# Fitting an antibody to the mixed surface of Rv0324

How does an antibody grip a surface where acids, bases and small nonpolar groups lie side by side? A charge that attracts one residue may repel its neighbour, and a buried polar group needs a partner to replace the water it loses. This is the problem posed by a site on the ArsR-type helix-turn-helix domain of Rv0324, a transcriptional regulator from Mycobacterium tuberculosis.

Target sequence: RKAALLDQVARVGKALANGRRLQILDLLAQGERAVEAIATATGMNLTTASANLQALKSGGLVEARREGTRQYYRIAGEDVARLFALVQVVADEHL

Starting antibody Fv: VH: QITLKESGPTLVKPTQTLTLTCTFSGFSLDPALMAFSWIRQPPGKALEWLALIGAGNNEDNNPSLKSRLTVTKDTSKNQVVLTMTNMDPVDTATYYCARHFPSGTFDYWGQGTLVTVSS VL: DIQMTQSPSSLSTSVGDRVTITCRASQGISIYLAWYQQKPGKAPKLLIYEASSLKSGVASRFSGSGSGTDFTFTISSLQPEDVATYFCQQTLSLPPTFGQGTKLEIK

Predicted structure:
Amino acid sequence: RKAALLDQVARVGKALANGRRLQILDLLAQGERAVEAIATATGMNLTTASANLQALKSGGLVEARREGTRQYYRIAGEDVARLFALVQVVADEHL
Amino acid sequence: QITLKESGPTLVKPTQTLTLTCTFSGFSLDPALMAFSWIRQPPGKALEWLALIGAGNNEDNNPSLKSRLTVTKDTSKNQVVLTMTNMDPVDTATYYCARHFPSGTFDYWGQGTLVTVSS
Amino acid sequence: DIQMTQSPSSLSTSVGDRVTITCRASQGISIYLAWYQQKPGKAPKLLIYEASSLKSGVASRFSGSGSGTDFTFTISSLQPEDVATYFCQQTLSLPPTFGQGTKLEIK
């Protein structure tokens, strides 16, 4: 049970260990966005943005919903938002 | 009945620090997941975005003002607080708080508070 | 920063007329543009997001179109209550930036 939890913690860490995915989380802290908006705002092509969003979703960091022909993403919950904010505080202490 | 209301001083002297409070109520979404911005409008001019505080207290500031601005969110009091240092007469404006709507827009705004900076 | 330019700066027309207002972005913003209505002494009201999507509760006489850098806001048949200033906002990136507005009056 502890080993399964630590494996999931590692999965979260892997999802966070990418600057492009951190840019996506920074954008989503403002609220949900369509995949196309995320791609345009971060300078990624649509395929790359979708791949990074799937990696974040697999790590439990974002959720998707469909509205018409568009897919929207949002931060998965309060704990994820707080984690992301705290990681930035720690990182900022070294700038 | 969803509301936002700005409160704070209406007259500030140059060099002083402005503190404005936005009190919000009536939203069904958890305040910790909500994002709010401060936006000002100088008399007769376009709106200017100042800063936001987002989900989990993530914040961003307008780069042109970044050293002067601090935003905090206290979900226990349903408040967002703007602090703006070293006020100058050019900072005279109506100051609004606004709730972020999806797609980078603002769907609920306070009525605004006029802040005049003069000696 | 992405600059937003609106035209015209003011417009006077008659009840029932079609109103057209334009907004131009200094660089491509795809469809990520919003339109707001602001009456004197009041906060802005969101009408349209993502260039053409009508906010819930907004009258169907309001519409928007465009992509890239050039955007159009239309009131199909002007009503007396539509007297206001209208402005656009790019919603793509921080800082969000706003047009200077178009003051709409009835002659």

All structures and binding outcomes here come from computation rather than measurement. Numbering runs sequentially along each chain, without an antibody scheme. The prefixes H: and L: mark the heavy and light chains, and unprefixed residues belong to the target. Each step modifies the incumbent, the best design so far.

## Step 1: P to R at position H:102

H:P102, in the third heavy-chain loop, rests against E32. With arginine there, predicted binding is greatly improved, and the variant becomes the incumbent.

H:R102 forms salt bridges with E32 and E67 and lies against Y72, although it also approaches the positive R65. A long, basic side chain probably gains more from this acidic patch than it pays in repulsion.

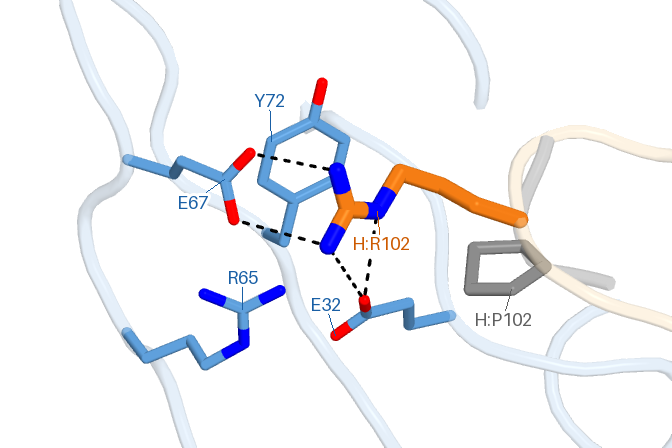
P to R at position H:102, with the old side chain gray, the new one orange, and target residues E32, R65, E67 and Y72 blue. Each close-up shows one of several predicted models, with close polar atoms joined by dashes; some don't hold up in repeat predictions, and the text doesn't count them.

## Step 2: A to L at position H:55

H:A55 touches A29, and their backbones share a hydrogen bond. For leucine, the computed binding call is essentially unchanged, so alanine stays.

H:L55 makes the same contacts. A backbone bond needs no particular side chain, which may explain why extra bulk adds nothing.

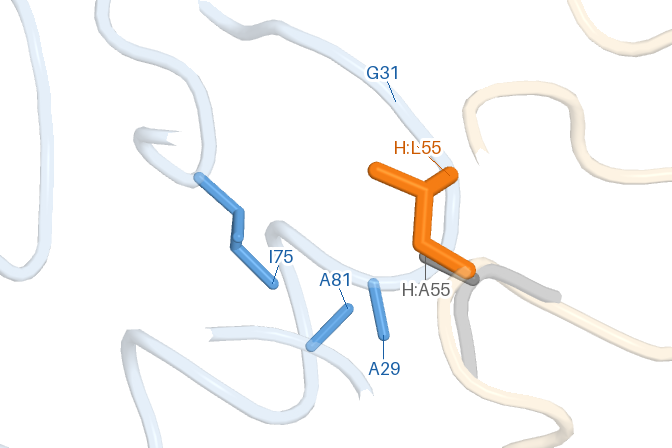
A to L at position H:55, with A29, G31, I75 and A81.

## Step 3: T to E at position L:91

L:T91 hydrogen-bonds to R33 through its backbone. Given glutamate, predicted binding drops, and the swap is discarded.

The backbone bond survives, but no salt bridge to R33 forms. Elsewhere H:S103 gains contacts, while H:H100 lets go of Q30 and H:N58 of D26. An unpaired charge may be unsettling the neighbouring heavy-chain loops.

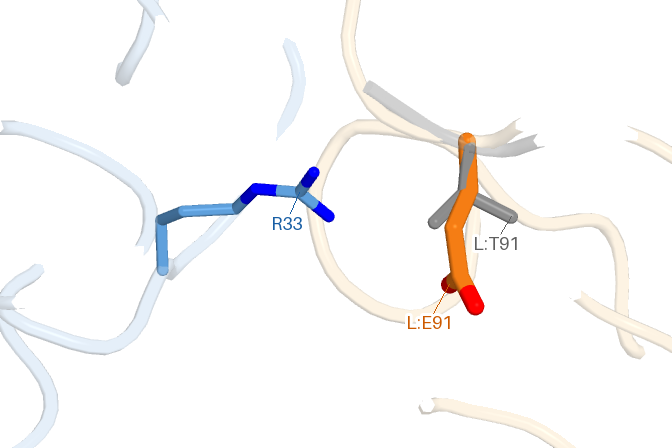
T to E at position L:91, with R33.

## Step 4: S to H at position L:30

L:S30 only grazes T40. With histidine in its place, modelled affinity holds steady, and the incumbent stands.

The ring hardly reaches T40 either, suggesting that this position is too peripheral for the added size to matter.

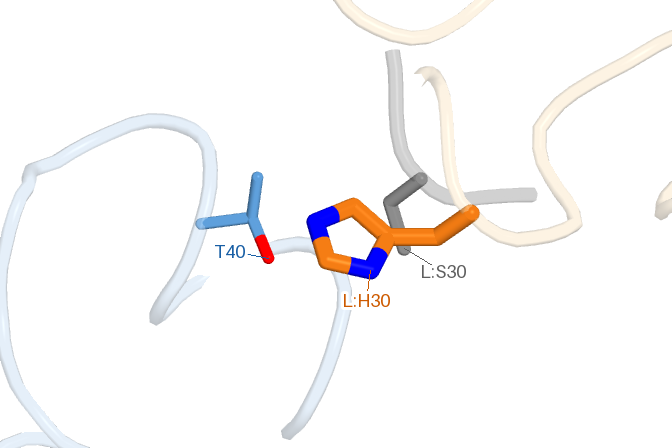
S to H at position L:30, with T40.

## Step 5: L to M at position H:33, G to Y at H:104, Y to F at L:32

H:L33 lies against G77 and E78, and H:G104 just brushes R33. L:Y32 touches A37 and T40 and hydrogen-bonds to the A37 backbone. Together, the swaps send predicted binding up, giving a new incumbent.

H:M33 extends its reach to I75. H:Y104 leans on R33 and hydrogen-bonds to it and to Q30, which also gains bonds from H:N58 and H:D60. L:F32, lacking the hydroxyl, loses its hydrogen bond and sits against E36 and A37. The richer network around Q30 is a plausible cause, but no single swap can be credited.

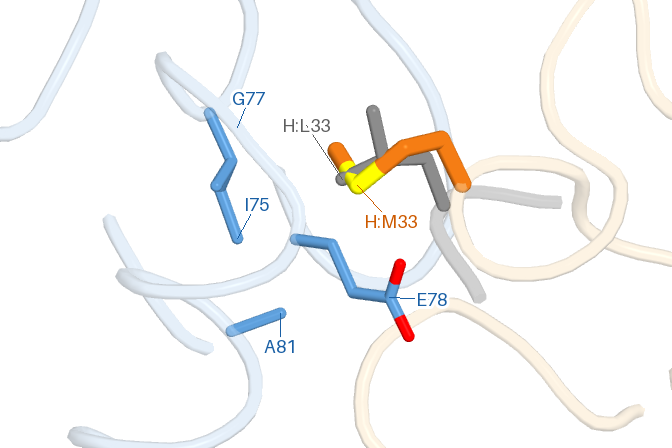
L to M at position H:33, with I75, G77, E78 and A81.

## Step 6: R to K at position H:102

H:R102 pairs with E32 and E67 and now also hydrogen-bonds to Y72. With lysine, the binder is expected to track the incumbent closely, and arginine is retained.

H:K102 keeps the E67 salt bridge and still touches Y72, but gives up E32 and the hydrogen bond. A positive charge reaching E67 may therefore be what matters most.

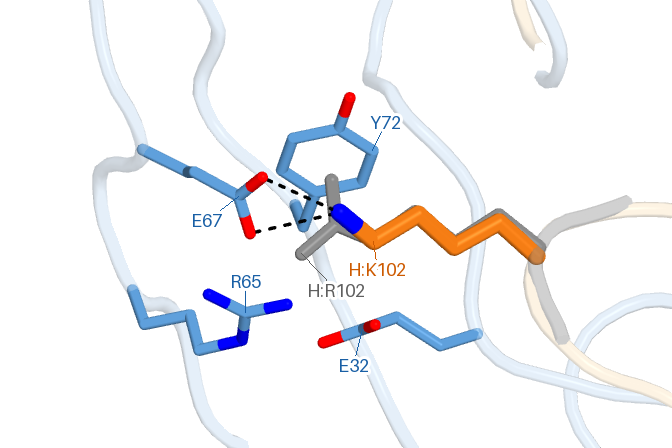
R to K at position H:102, with E32, R65, E67 and Y72.

## Step 7: G to M at position H:54

H:G54 makes only glancing contact with A29. In the methionine variant, predicted binding is severely impaired, so glycine stays.

The complex cannot be modelled with confidence, leaving no contacts to explain the loss. The loop may need glycine's small size or backbone freedom.

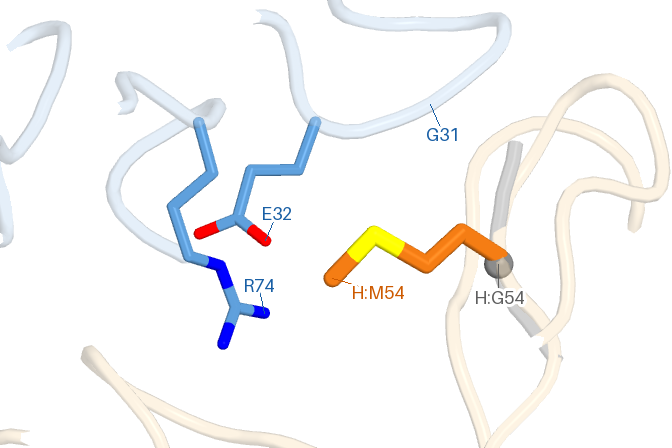
G to M at position H:54, with the old binder laid onto the new pose and G31, E32 and R74 drawn.

## Step 8: M to R at position H:33, N to K at H:58, R to P at H:102

H:M33 covers I75, G77 and E78. H:N58 hydrogen-bonds to D26 and Q30, and H:R102 engages E32, E67 and Y72. Computed binding is weakened relative to the incumbent, and the set is dropped.

H:R33 pairs with E63 but comes near the positive R74. H:K58 trades its hydrogen bonds for a salt bridge to D26. H:P102 keeps only contact with Y72. Losing that position's charge probably hurts, given step 1, though the other swaps may contribute.

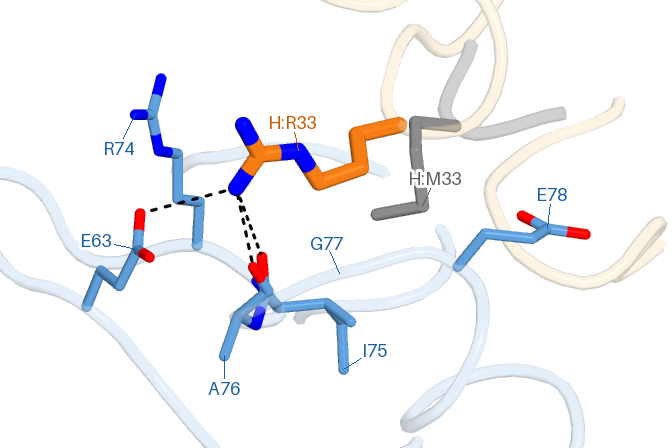
M to R at position H:33, with E63 and the stretch from R74 to E78.

## Step 9: D to N at position H:30

H:D30 sits near E78, acid beside acid. Given asparagine, predicted binding rises slightly, and this design takes over as incumbent.

H:N30 hydrogen-bonds to E78, and other contacts are unchanged. The neutral amide, similar in size, likely turns a mild repulsion into a modest attraction.

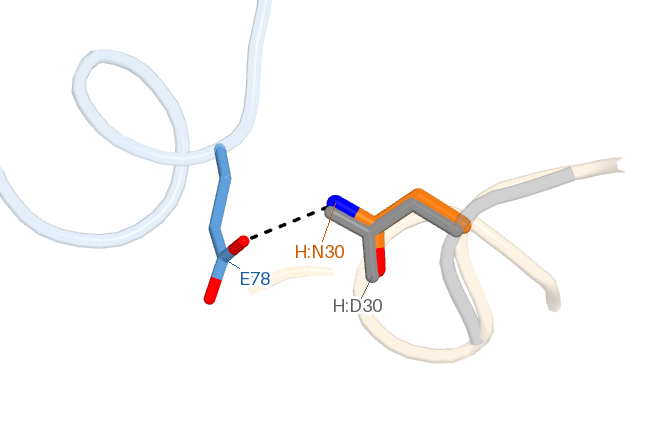
D to N at position H:30, with E78.

## Step 10: M to H at position H:33

H:M33 lies along I75, G77 and E78. When histidine replaces it, modelled affinity holds steady, so methionine remains.

H:H33 touches R74 and I75, hydrogen-bonding to the former and to the backbone of the latter. Nearby, H:N30 switches from E78 to the A76 backbone. One arrangement seems to replace another of similar worth.

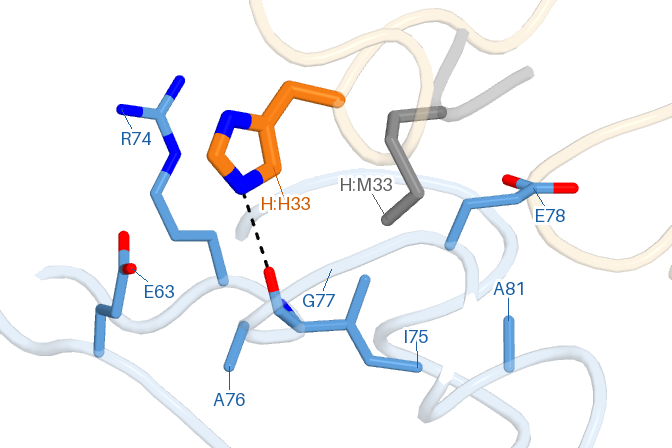
M to H at position H:33, with E63, R74 through E78, and A81.

## Step 11: N to R at position H:30, N to M at H:58, Y to E at H:104

The outgoing residues all make hydrogen bonds: H:N30 to E78, H:N58 to D26 and Q30, and H:Y104 to Q30 and R33. These swaps send predicted binding far down, and none is kept.

H:R30 pairs with E63, close to R74. H:M58 settles against A29, A81 and F84, while H:E104 forms a salt bridge with R33. Q30 loses its bonds from positions H:58, H:60 and H:104. Dismantling that network may outweigh the new ion pairs, although the swaps' effects cannot be separated.

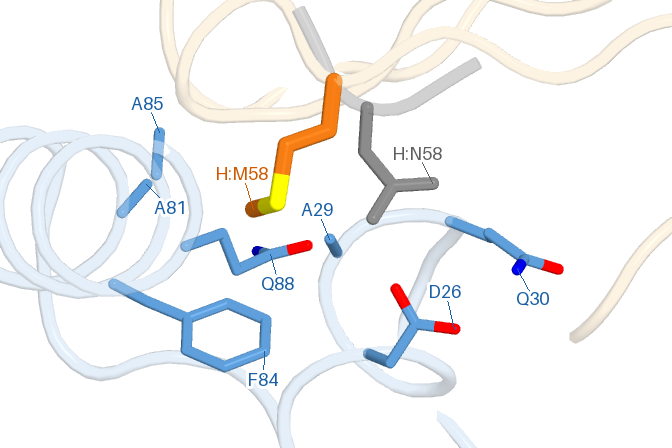
N to M at position H:58, with target residues including D26, A29, Q30, A81 and F84.

## Step 12: N to D at position H:30, M to R at H:33, N to K at H:58

H:N30 bonds to E78, H:M33 rests on I75, G77 and E78, and H:N58 links D26 with Q30. With these swaps included, the binder is expected to fall far short of the incumbent, which stays.

H:D30 finds no lasting contact. H:R33 again reaches E63 beside R74, and H:K58 pairs with D26, but neither it nor H:D60 bonds to Q30. Since step 9 was worth little, undoing it probably explains only part of the loss, casting suspicion on one or both basic residues.

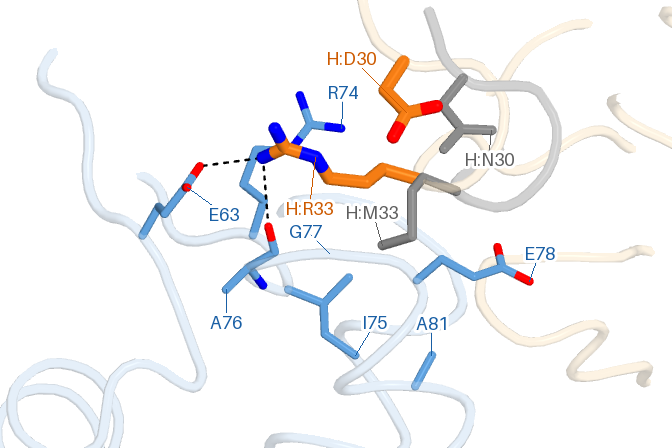
M to R at position H:33 and N to D at H:30, with E63, R74 through E78, and A81.

## Step 13: D to V at position H:60

H:D60 hydrogen-bonds to Q30 but lies near the similarly charged D26. Binding-wise, the valine variant is predicted to be about unchanged, and aspartate is kept.

H:V60 scarcely meets Q30. Removing a repulsion and a hydrogen bond together may roughly cancel out.

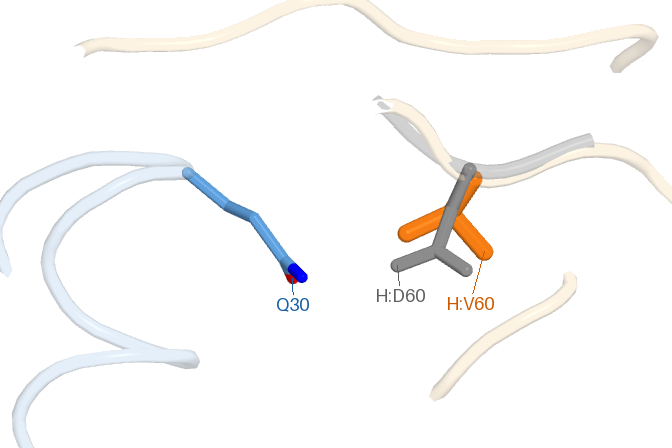
D to V at position H:60, with Q30.

## Step 14: M to R at position H:33, N to K at H:58, R to K at H:102

H:M33 contacts I75, G77 and E78, H:N58 bonds to D26 and Q30, and H:R102 holds E32, E67 and Y72. Computed binding is greatly weakened, and the incumbent stands.

H:R33 pairs with E63 near R74, H:K58 with D26, and H:K102 with E67, while H:N30 loses E78. Lysine at H:102 was tolerated alone, so the other swaps are the likelier cause, perhaps through repulsion from R74 or the loss of asparagine's hydrogen bonds. Neither is tested without the other.

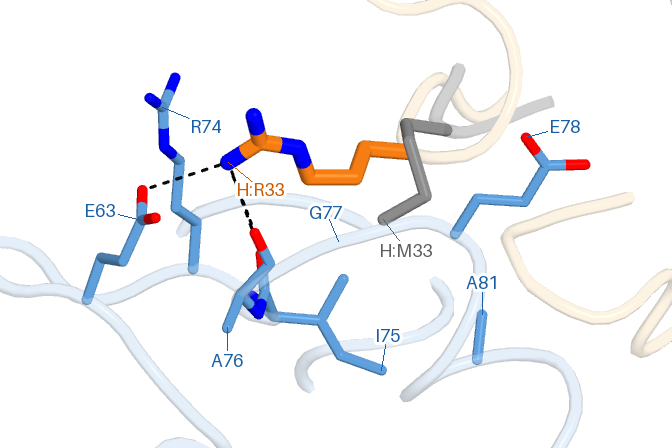
M to R at position H:33, with E63, R74 through E78, and A81.

## Step 15: L to T at position L:94

L:L94 only skims Q30. Given threonine, predicted binding stays level, and leucine remains.

L:T94 is just as marginal, suggesting that neither side chain carries much of the interface.

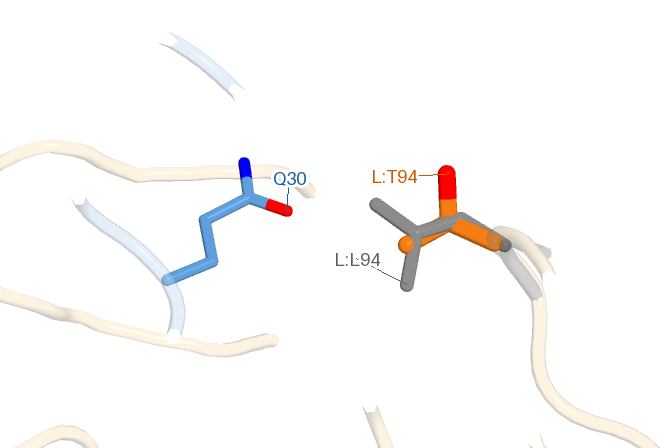
L to T at position L:94, with Q30.

## The resulting design

The best design is the incumbent from step 9: VH: QITLKESGPTLVKPTQTLTLTCTFSGFSLNPAMMAFSWIRQPPGKALEWLALIGAGNNEDNNPSLKSRLTVTKDTSKNQVVLTMTNMDPVDTATYYCARHFRSYTFDYWGQGTLVTVSS VL: DIQMTQSPSSLSTSVGDRVTITCRASQGISIFLAWYQQKPGKAPKLLIYEASSLKSGVASRFSGSGSGTDFTFTISSLQPEDVATYFCQQTLSLPPTFGQGTKLEIK

It carries D to N at position H:30, L to M at H:33, P to R at H:102, G to Y at H:104 and Y to F at L:32. It is predicted to bind far better than the starting antibody, and its interface is modelled with confidence.

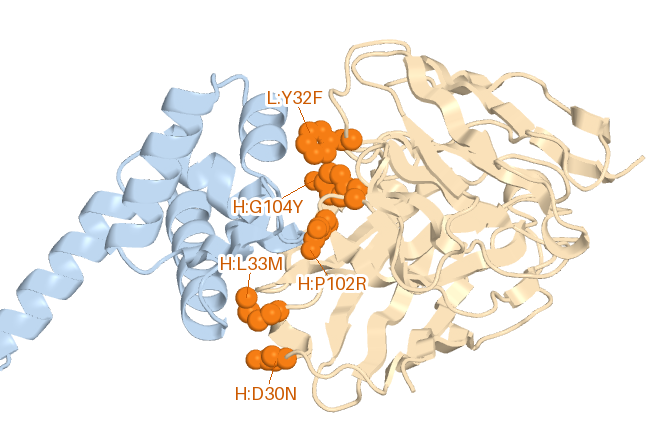
The final complex, with the target pale blue, the binder pale orange, and side chains that differ from the start as orange spheres.

## What this target wants from a binder

The predictions most clearly favor a long, positive side chain at H:102, either arginine or lysine, reaching E67 and resting on Y72. They slightly prefer a neutral amide to an acid at H:30, opposite E78.

They also favor, as a set, tyrosine at H:104 against Q30 and R33, phenylalanine at L:32 against E36 and A37, and methionine at H:33, where histidine serves about equally. In the best model, Q30 is surrounded by hydrogen bonds from H:N58, H:D60, H:H100 and H:Y104, although the one from H:D60 appears dispensable. The swaps tried at H:55, L:30 and L:94 make little predicted difference.

The predictions disfavor methionine in place of glycine at H:54, glutamate at L:91, and arginine at H:33 combined with lysine at H:58. The set of arginine at H:30, methionine at H:58 and glutamate at H:104 also fares poorly. On this mixed surface, the models favor keeping the existing hydrogen bonds over trading them for new salt bridges.